# Tuning an antibody Fv against a LuxR family regulator

A lone tryptophan marked the site, sitting on a strand between a glutamate and a methionine, just beyond a highly charged loop. It belonged to the target, a LuxR family transcriptional regulator from Pseudonocardiaceae, or possibly one domain of it.

Target sequence: MTATEHYTVVSLGALAAELLEQARTQHARRTARTVVSSTSMRATVIALAEGAQLAEHDAPAAATVHVLTGRVRLHTEDREWMLEGGELVQVPPQRHGLDALTDATVLLTVALR

Starting Fv: VH: QVQLQESGPGLVKPSETLSLTCTVSGFSDDNYVIHWVRQAPGKGLEWLGVIYNLGKTIYNTPFTSRLTISVDTSKNQFSLKLSSVTAADTAVYYCARLPPGKKAHWGQGTLVTVSS VL: EIVLTQSPDFQSVTPKEKVTITCRASQSVSSNLHWYQQKPDQSPKLLIKHASKLLSGIPSRFSGSGSGTDFTLTINSLEAEDAATYYCQQDKYKHTTFGQGTKLEIK

Structure prediction before any mutation:
Amino acid sequence: MTATEHYTVVSLGALAAELLEQARTQHARRTARTVVSSTSMRATVIALAEGAQLAEHDAPAAATVHVLTGRVRLHTEDREWMLEGGELVQVPPQRHGLDALTDATVLLTVALR
Amino acid sequence: QVQLQESGPGLVKPSETLSLTCTVSGFSDDNYVIHWVRQAPGKGLEWLGVIYNLGKTIYNTPFTSRLTISVDTSKNQFSLKLSSVTAADTAVYYCARLPPGKKAHWGQGTLVTVSS
Amino acid sequence: EIVLTQSPDFQSVTPKEKVTITCRASQSVSSNLHWYQQKPDQSPKLLIKHASKLLSGIPSRFSGSGSGTDFTLTINSLEAEDAATYYCQQDKYKHTTFGQGTKLEIK
Repeated sequence: MTATEHYTVVSLGALAAELLEQARTQHARRTARTVVSSTSMRATVIALAEGAQLAEHDAPAAATVHVLTGRVRLHTEDREWMLEGGELVQVPPQRHGLDALTDATVLLTVALR
Repeated sequence: QVQLQESGPGLVKPSETLSLTCTVSGFSDDNYVIHWVRQAPGKGLEWLGVIYNLGKTIYNTPFTSRLTISVDTSKNQFSLKLSSVTAADTAVYYCARLPPGKKAHWGQGTLVTVSS
Repeated sequence: EIVLTQSPDFQSVTPKEKVTITCRASQSVSSNLHWYQQKPDQSPKLLIKHASKLLSGIPSRFSGSGSGTDFTLTINSLEAEDAATYYCQQDKYKHTTFGQGTKLEIK
């Protein structure tokens, strides 16, 4: 039974660590879990083992990348950022990709409308 | 449009510190990523390191003990310092914006000779 | 460290011929490989990024292909102005590296 009026507290640290352990054993070297899913927004924890990447894809209408642990490179056609744990940036309005420079975990938050 | 220009002394004595400045203009945002690359006469390109926004740096492994890259955002200037130089550090030094940027932008390079 | 090995080191070529230069990475760099041309006393000039994307303003006789560890730069009909040294560069990992270079001369 789904409690639609129930708001669940998520431990991002614990979930990120679990997902990172899984990412290290998977062929793609990455894993993800959506922790918030509503009509207006989605929040997904993504774990990337060192050297793994999310390939460039079209930008959502509005989104942020918040690095939970590790170091990543966010890049577009024209720019790049090096982001570390505790840092957040708005996803550019261009195609973008994400490279794990170390084992890393991020929180991706997307506005759906 | 982005322009980069290296400057500094062309001659440095052995054991001293090589110090160079890269002046940058034409950035349309505050997201600057500047690489330093050198090329010994007749040799290939050797990557030294990079500086990102907020002053984060990554240095090529052979240079971690001798290399400092820094930025003075009030002057749009990036600095490279290489300590304890020898003749092996004689090279043309470039500052550059490299991929994934839309275009790579290289300075014209400046020759630094290490000699007594 | 990722080592990029280019082949050949040197090639003397005739105008209008097809020229192929290879770059082999010591481990996978996906498509994070770029090609530069450098003429004497000039700064390097980016030709191709991400293995195969030709930059605007670069003649269409240049092309790139490959992914993973094996990459190729092709000049389909060589012109005299293409005499230069060519470098590959990877930026998949935190340390950028360059290949040792391939020098092309005109016969």

All structures and binding outcomes here were computed, and none was checked by experiment. Numbering runs sequentially along each chain, without an antibody scheme. Each step was made on the best design so far, the baseline, and compared with it.

## Step 1: heavy-chain N31V+V33Y

In CDR-H1, heavy-chain N31 lay against target W81, and V33 against target E80. The N31V+V33Y variant was predicted to be a far weaker binder than the baseline. It could not be placed reliably on the target. The tyrosine may have crowded E80, but the two mutations' effects could not be separated.

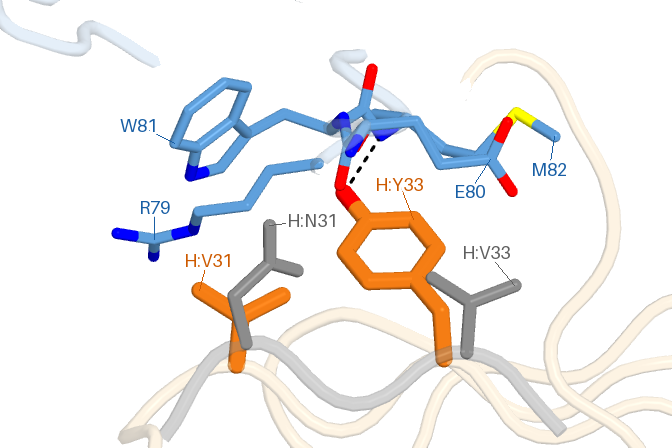
Heavy-chain N31V+V33Y near target R79, E80, W81 and M82, with old side chains gray, new ones orange and target residues blue. Dashes in these pictures mark polar contacts in a single prediction; the text follows the consensus of the predictions, so the two can differ.

## Step 2: heavy-chain V33L

Heavy-chain V33L lengthened the side chain resting on target E80 by one carbon. Predicted affinity diminished versus the baseline. No dependable pose emerged, although the result suggested that this spot suited the compact, beta-branched valine.

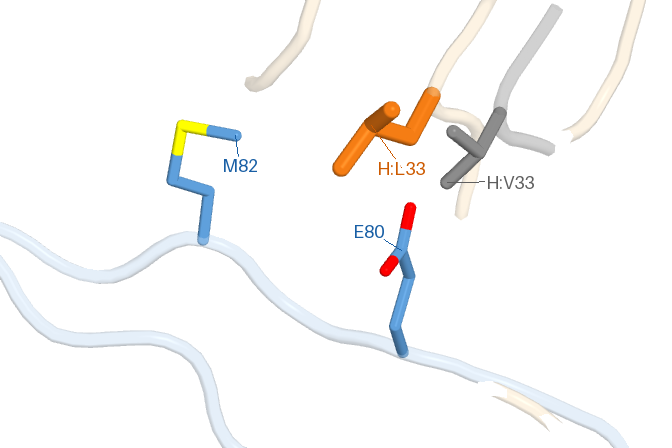
Heavy-chain V33L beside target E80 and M82.

## Step 3: heavy-chain Y52K+P100R

Heavy-chain Y52 in CDR-H2 leaned on target M82, while P100 in CDR-H3 met target H75. Y52K+P100R seemed to hurt predicted binding badly. The model left the complex unresolved. Trading two rings for flexible cations could have cost packing and brought positive charge near target R73, but neither mutation could be blamed alone.

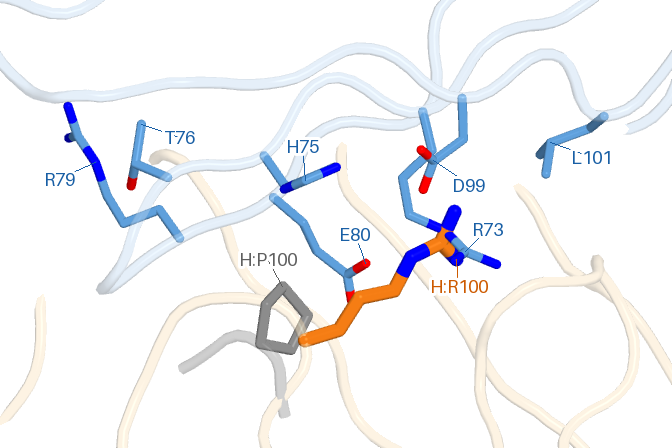
Heavy-chain P100R, laid onto the earlier design's pose, near target R73, H75 and E80.

## Step 4: heavy-chain Y52Q

Heavy-chain Y52Q replaced the ring on target M82 with a neutral amide. The modelled association seemed to deteriorate, and the new contacts could not be read with confidence. Since no charge was added, the loss of a broad aromatic face against the methionine was a plausible cause.

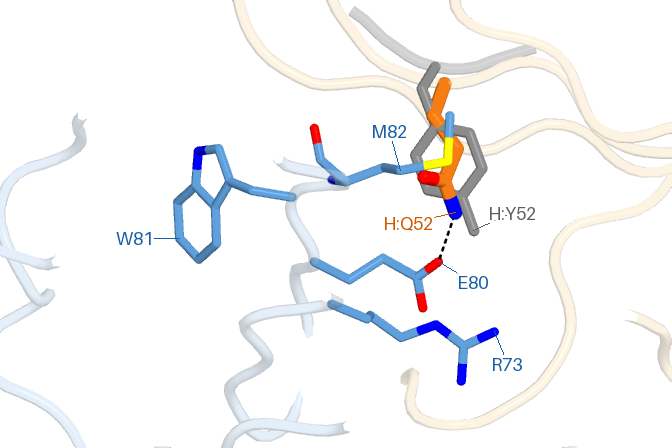
Heavy-chain Y52Q with target R73, E80, W81 and M82.

## Step 5: heavy-chain K102P

Heavy-chain K102 in CDR-H3 hydrogen-bonded to target E77, backbone to backbone, and touched target D78. The K102P variant was predicted to bind about as well as the baseline.

Proline, which has no amide hydrogen, lost that bond but stayed against D78. Light-chain K53, K92 and K94 picked up contacts with target E77, Q53 and L101, respectively, perhaps in compensation. The lysine was kept.

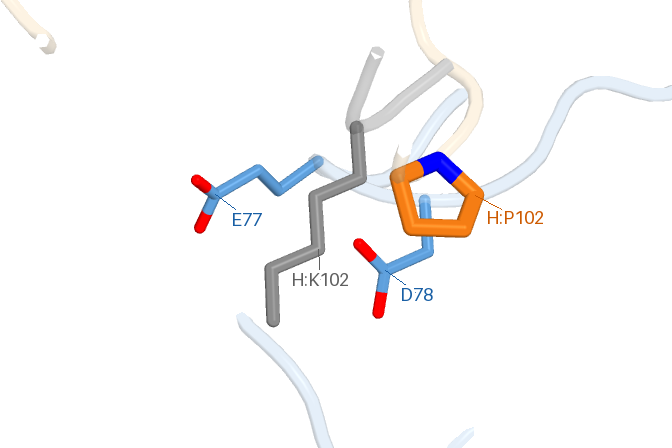
Heavy-chain K102P next to target E77 and D78.

## Step 6: heavy-chain V33K

Heavy-chain V33K put a positive charge where valine had touched target E80. Computed affinity fell steeply from the baseline, with no trustworthy placement of the Fv. A nearby glutamate does not guarantee a salt bridge, and lysine, like leucine, was probably too long for the space.

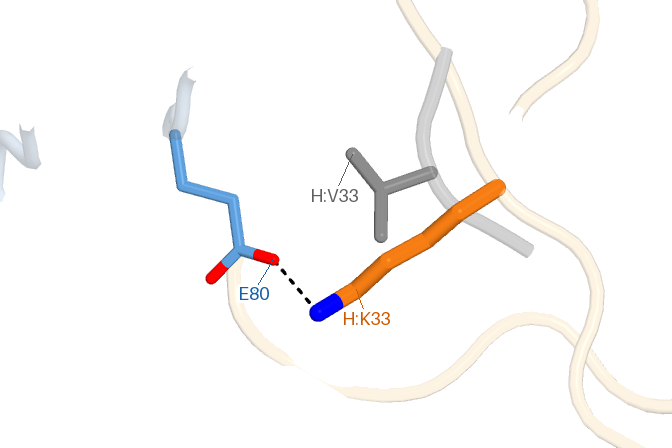
Heavy-chain V33K beside target E80.

## Step 7: light-chain K94E

Light-chain K94 in CDR-L3 only grazed target L101. Reversing its charge with K94E seemed to help predicted binding. The glutamate formed a salt bridge with target R71 and settled against L101, so a likely repulsion between lysine and arginine had become an attraction. K94E entered the baseline.

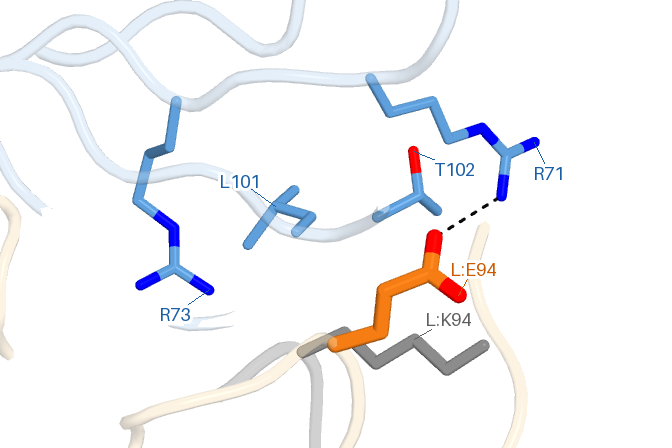
Light-chain K94E among target R71, R73, L101 and T102.

## Step 8: light-chain N32L

Light-chain N32 in CDR-L1 was hydrogen-bonded to target Q53. With N32L, the modelled association seemed to deteriorate sharply, and no convincing pose remained. Leucine is close to asparagine in shape, but its side chain cannot hydrogen-bond, so it may have left the Q53 amide without a partner.

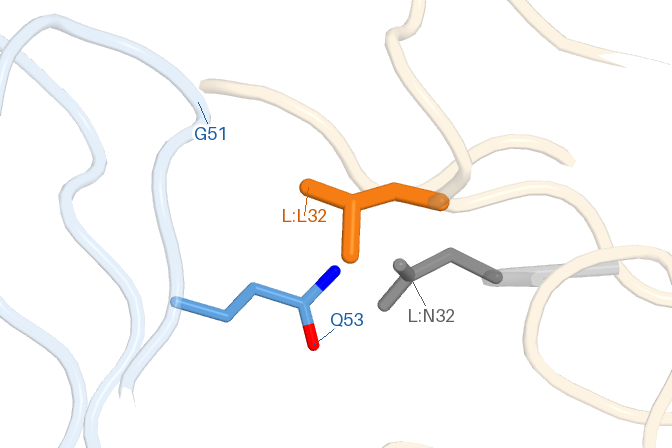
Light-chain N32L near target G51 and Q53.

## Step 9: heavy-chain N31D + light-chain E94D

Heavy-chain N31 now hydrogen-bonded to the backbone of target E80, and light-chain E94 engaged target R71 and L101. The variant with aspartate at both positions was predicted to be essentially no different from the baseline in binding.

Light-chain D94 preserved the salt bridge and the packing, suggesting that charge mattered more than length there. Heavy-chain D31 gave up its hydrogen bond and merely brushed target D78 and R79. Neither mutation was carried forward.

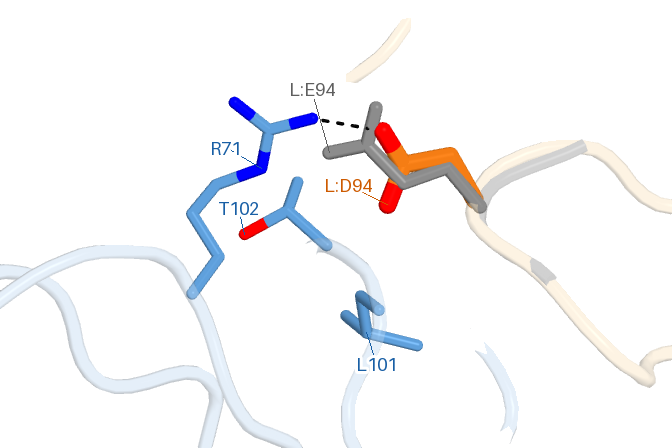
Light-chain E94D with target R71, L101 and T102.

## Step 10: heavy-chain Y52N+K56F

In CDR-H2, heavy-chain Y52 covered target E80 and M82. Heavy-chain K56 ran along target M82 and E84, bonded to the M82 backbone and formed salt bridges with E84 and E87. With Y52N+K56F, predicted affinity dropped far below the baseline.

The geometry was too uncertain to inspect. Phenylalanine cannot replace lysine's polar bonds and asparagine offers no ring, so either change could have contributed.

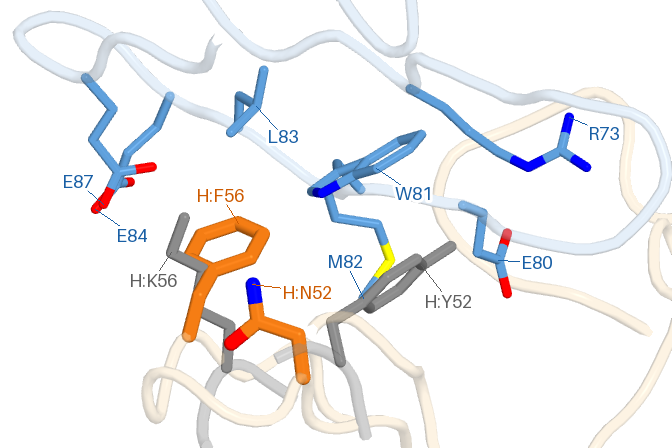
Heavy-chain Y52N+K56F near target E80, M82, E84 and E87.

## Step 11: heavy-chain N31G

Heavy-chain N31G removed the side chain that bonded to the backbone of target E80. This seemed to help binding in the prediction. G31 bonded to the E80 backbone through its own main chain, and heavy-chain D30 gained a hydrogen bond to target W81. Glycine's small size and torsional freedom probably let the loop lie closer to the strand. N31G joined the baseline.

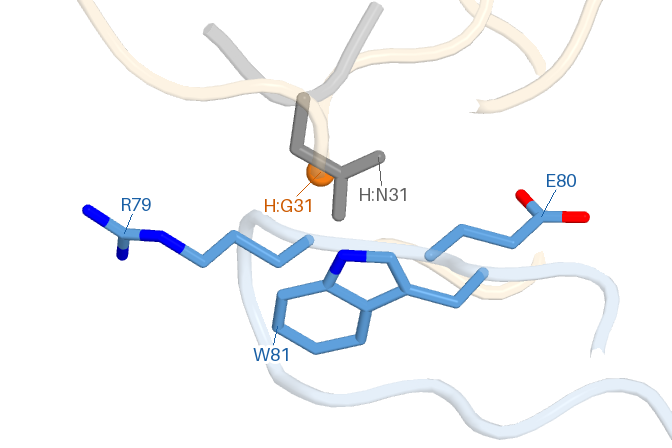
Heavy-chain N31G alongside target R79, E80 and W81.

## Step 12: heavy-chain V33L with G31 in place

Heavy-chain V33 still rested on target E80 when V33L was tried on this baseline. The computed association seemed to deteriorate.

L33 touched E80, and both it and heavy-chain Y32 made backbone hydrogen bonds to that glutamate, while heavy-chain R97 reached target D78. In CDR-H2, however, Y52 came off target E80, N53 left target W81, and K56 lost its bond to the target M82 backbone. The larger residue apparently shifted the fit toward CDR-H1 at the expense of CDR-H2.

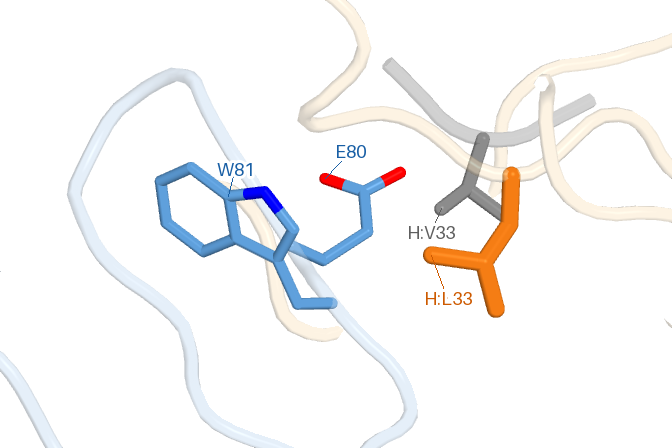
Heavy-chain V33L beside target E80 and W81.

## Step 13: heavy-chain G101I

Heavy-chain G101 in CDR-H3 made only glancing contact with target T76 and E77. The G101I variant was predicted to bind much like the baseline. Isoleucine spread over target E77, D78 and R79, and heavy-chain K56 regained a salt bridge with target E84. Covering such a polar loop with hydrocarbon may have earned little, and the baseline stayed unchanged.

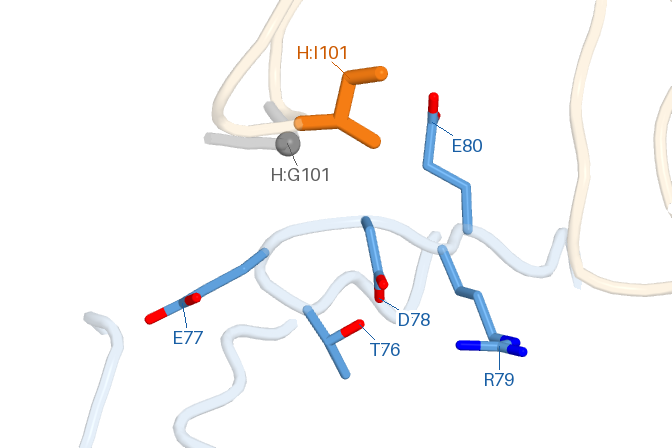
Heavy-chain G101I with target residues T76 through E80.

## Step 14: heavy-chain Y52F

Heavy-chain Y52 at this point contacted target R73, E80, W81 and M82, with a hydrogen bond to E80. Y52F removed only its hydroxyl. Predicted affinity was greatly diminished versus the baseline.

The ring now lay on target R71 and M82. Heavy-chain V33, K56 and I58 gained contacts, but D29, D30 and G31 lost theirs with target R79, W81 and E80, respectively. The hydroxyl may have helped set an orientation that kept CDR-H1 against the strand.

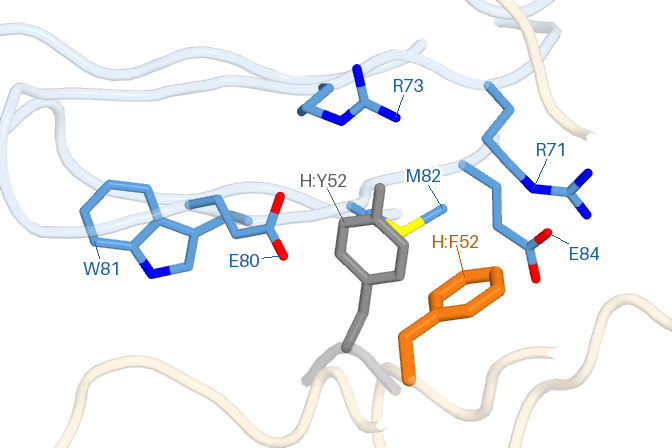
Heavy-chain Y52F among target R71, R73, E80, W81 and M82.

## Step 15: heavy-chain P100Q

Heavy-chain P100 sat against target H75 and E80. P100Q seemed not to matter for predicted binding. Glutamine kept the E80 contact and let go of H75, while heavy-chain Y52 gained a hydrogen bond to target R73. The proline ring thus appeared replaceable, though it stayed in the baseline.

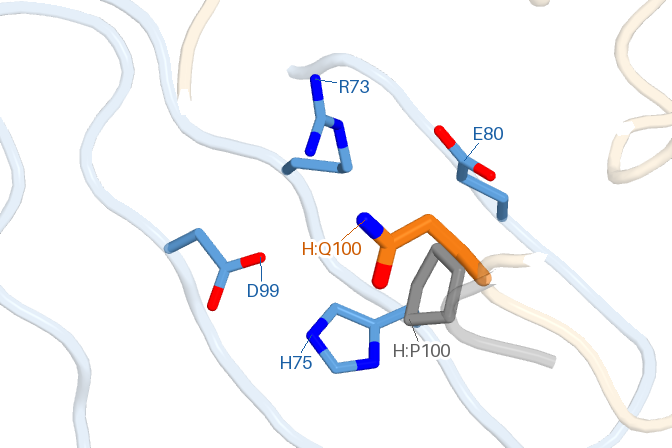
Heavy-chain P100Q near target R73, H75, E80 and D99.

## Step 16: heavy-chain G101I + light-chain T96Y

Heavy-chain G101 skimmed target T76 and E77, and light-chain T96 in CDR-L3 had no persistent target contact. With G101I+T96Y, the modelled association seemed to improve.

Heavy-chain I101 lay on target D78 and R79, light-chain Y96 just reached target R73 and E80, and heavy-chain K56 again bridged to target E84. Since G101I alone had been neutral, the gain appeared to need the tyrosine, by itself or together with the isoleucine. Its faint contacts did not explain why. Both mutations entered the baseline.

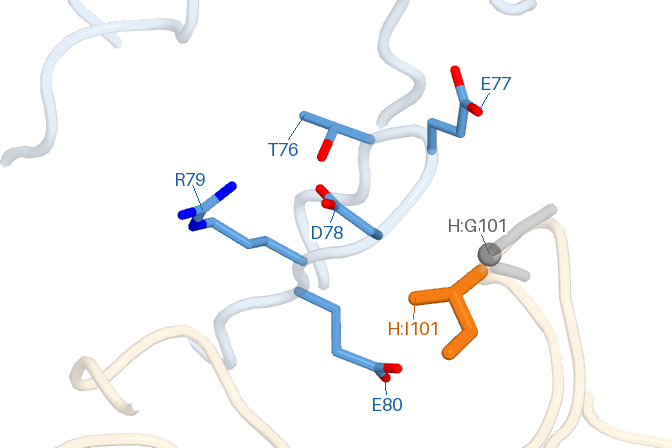
Heavy-chain G101I beside target T76, E77, D78, R79 and E80.

## Step 17: heavy-chain P100T + light-chain D91W

Heavy-chain P100 now nestled against target R73, H75 and E80, and light-chain D91 in CDR-L3 made a backbone hydrogen bond to target R73. The P100T+D91W variant was predicted to be a weaker binder than the baseline.

Light-chain W91 kept the backbone bond, but heavy-chain T100 scarcely reached proline's partners. Heavy-chain I101 traded target R79 for T76, while heavy-chain Y52 and R97 gained contacts with target E80 and D78. Looser packing, tryptophan's bulk or the loss of an acid near R73 could each have been responsible.

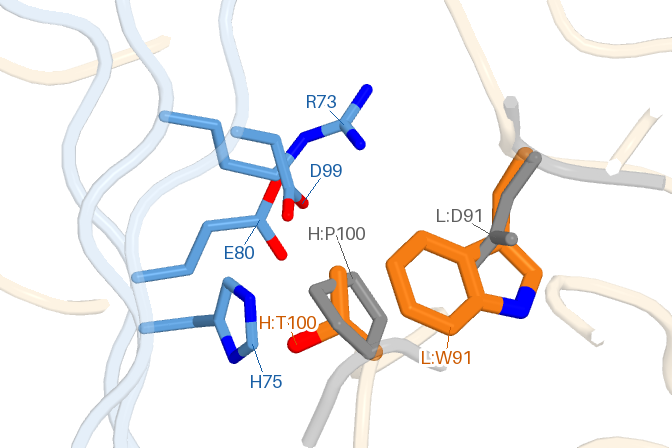
Heavy-chain P100T and light-chain D91W with target R73, H75, E80 and D99.

## The resulting design

The best design came from step 16 and carried heavy-chain N31G+G101I and light-chain K94E+T96Y. It was predicted to bind far better than the starting Fv, with a confidently modelled interface.

Final Fv: VH: QVQLQESGPGLVKPSETLSLTCTVSGFSDDGYVIHWVRQAPGKGLEWLGVIYNLGKTIYNTPFTSRLTISVDTSKNQFSLKLSSVTAADTAVYYCARLPPIKKAHWGQGTLVTVSS VL: EIVLTQSPDFQSVTPKEKVTITCRASQSVSSNLHWYQQKPDQSPKLLIKHASKLLSGIPSRFSGSGSGTDFTLTINSLEAEDAATYYCQQDKYEHYTFGQGTKLEIK

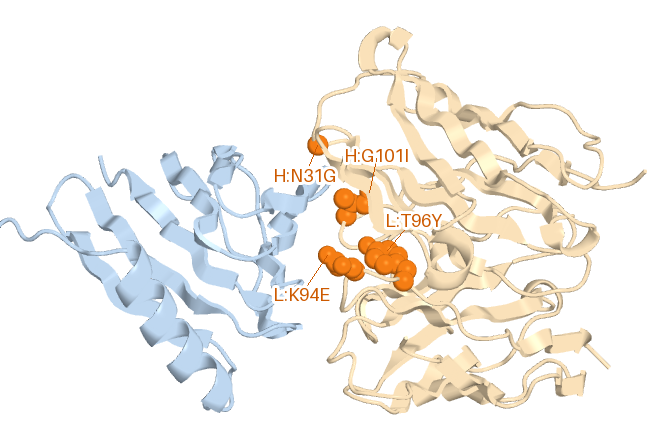
The whole final complex, with the target pale blue, the binder pale orange and side chains that differ from the start as orange spheres.

## What this target wanted from a binder

The predictions favored a close heavy-chain fit along the target strand from E80 to M82. That meant glycine at 31 for a backbone hydrogen bond, compact valine at 33 against E80, and tyrosine at 52 over E80 and M82. Even phenylalanine was a poor substitute for that tyrosine, although the hydroxyl's bond to E80 came and went between models.

Around this core, they favored matched polar partners: an acid at light-chain 94 for target R71, and asparagine at light-chain 32 for target Q53. Heavy-chain K56 complemented target E84 and E87, though it was never mutated alone. CDR-H3 was more forgiving, accepting glutamine at 100, isoleucine at 101 or proline at 102, and its isoleucine was favored when paired with light-chain Y96.

The changes to avoid, by these predictions, were longer side chains at heavy-chain 33, replacement of heavy-chain Y52, a hydrophobic residue facing target Q53 and a positive charge facing target R71.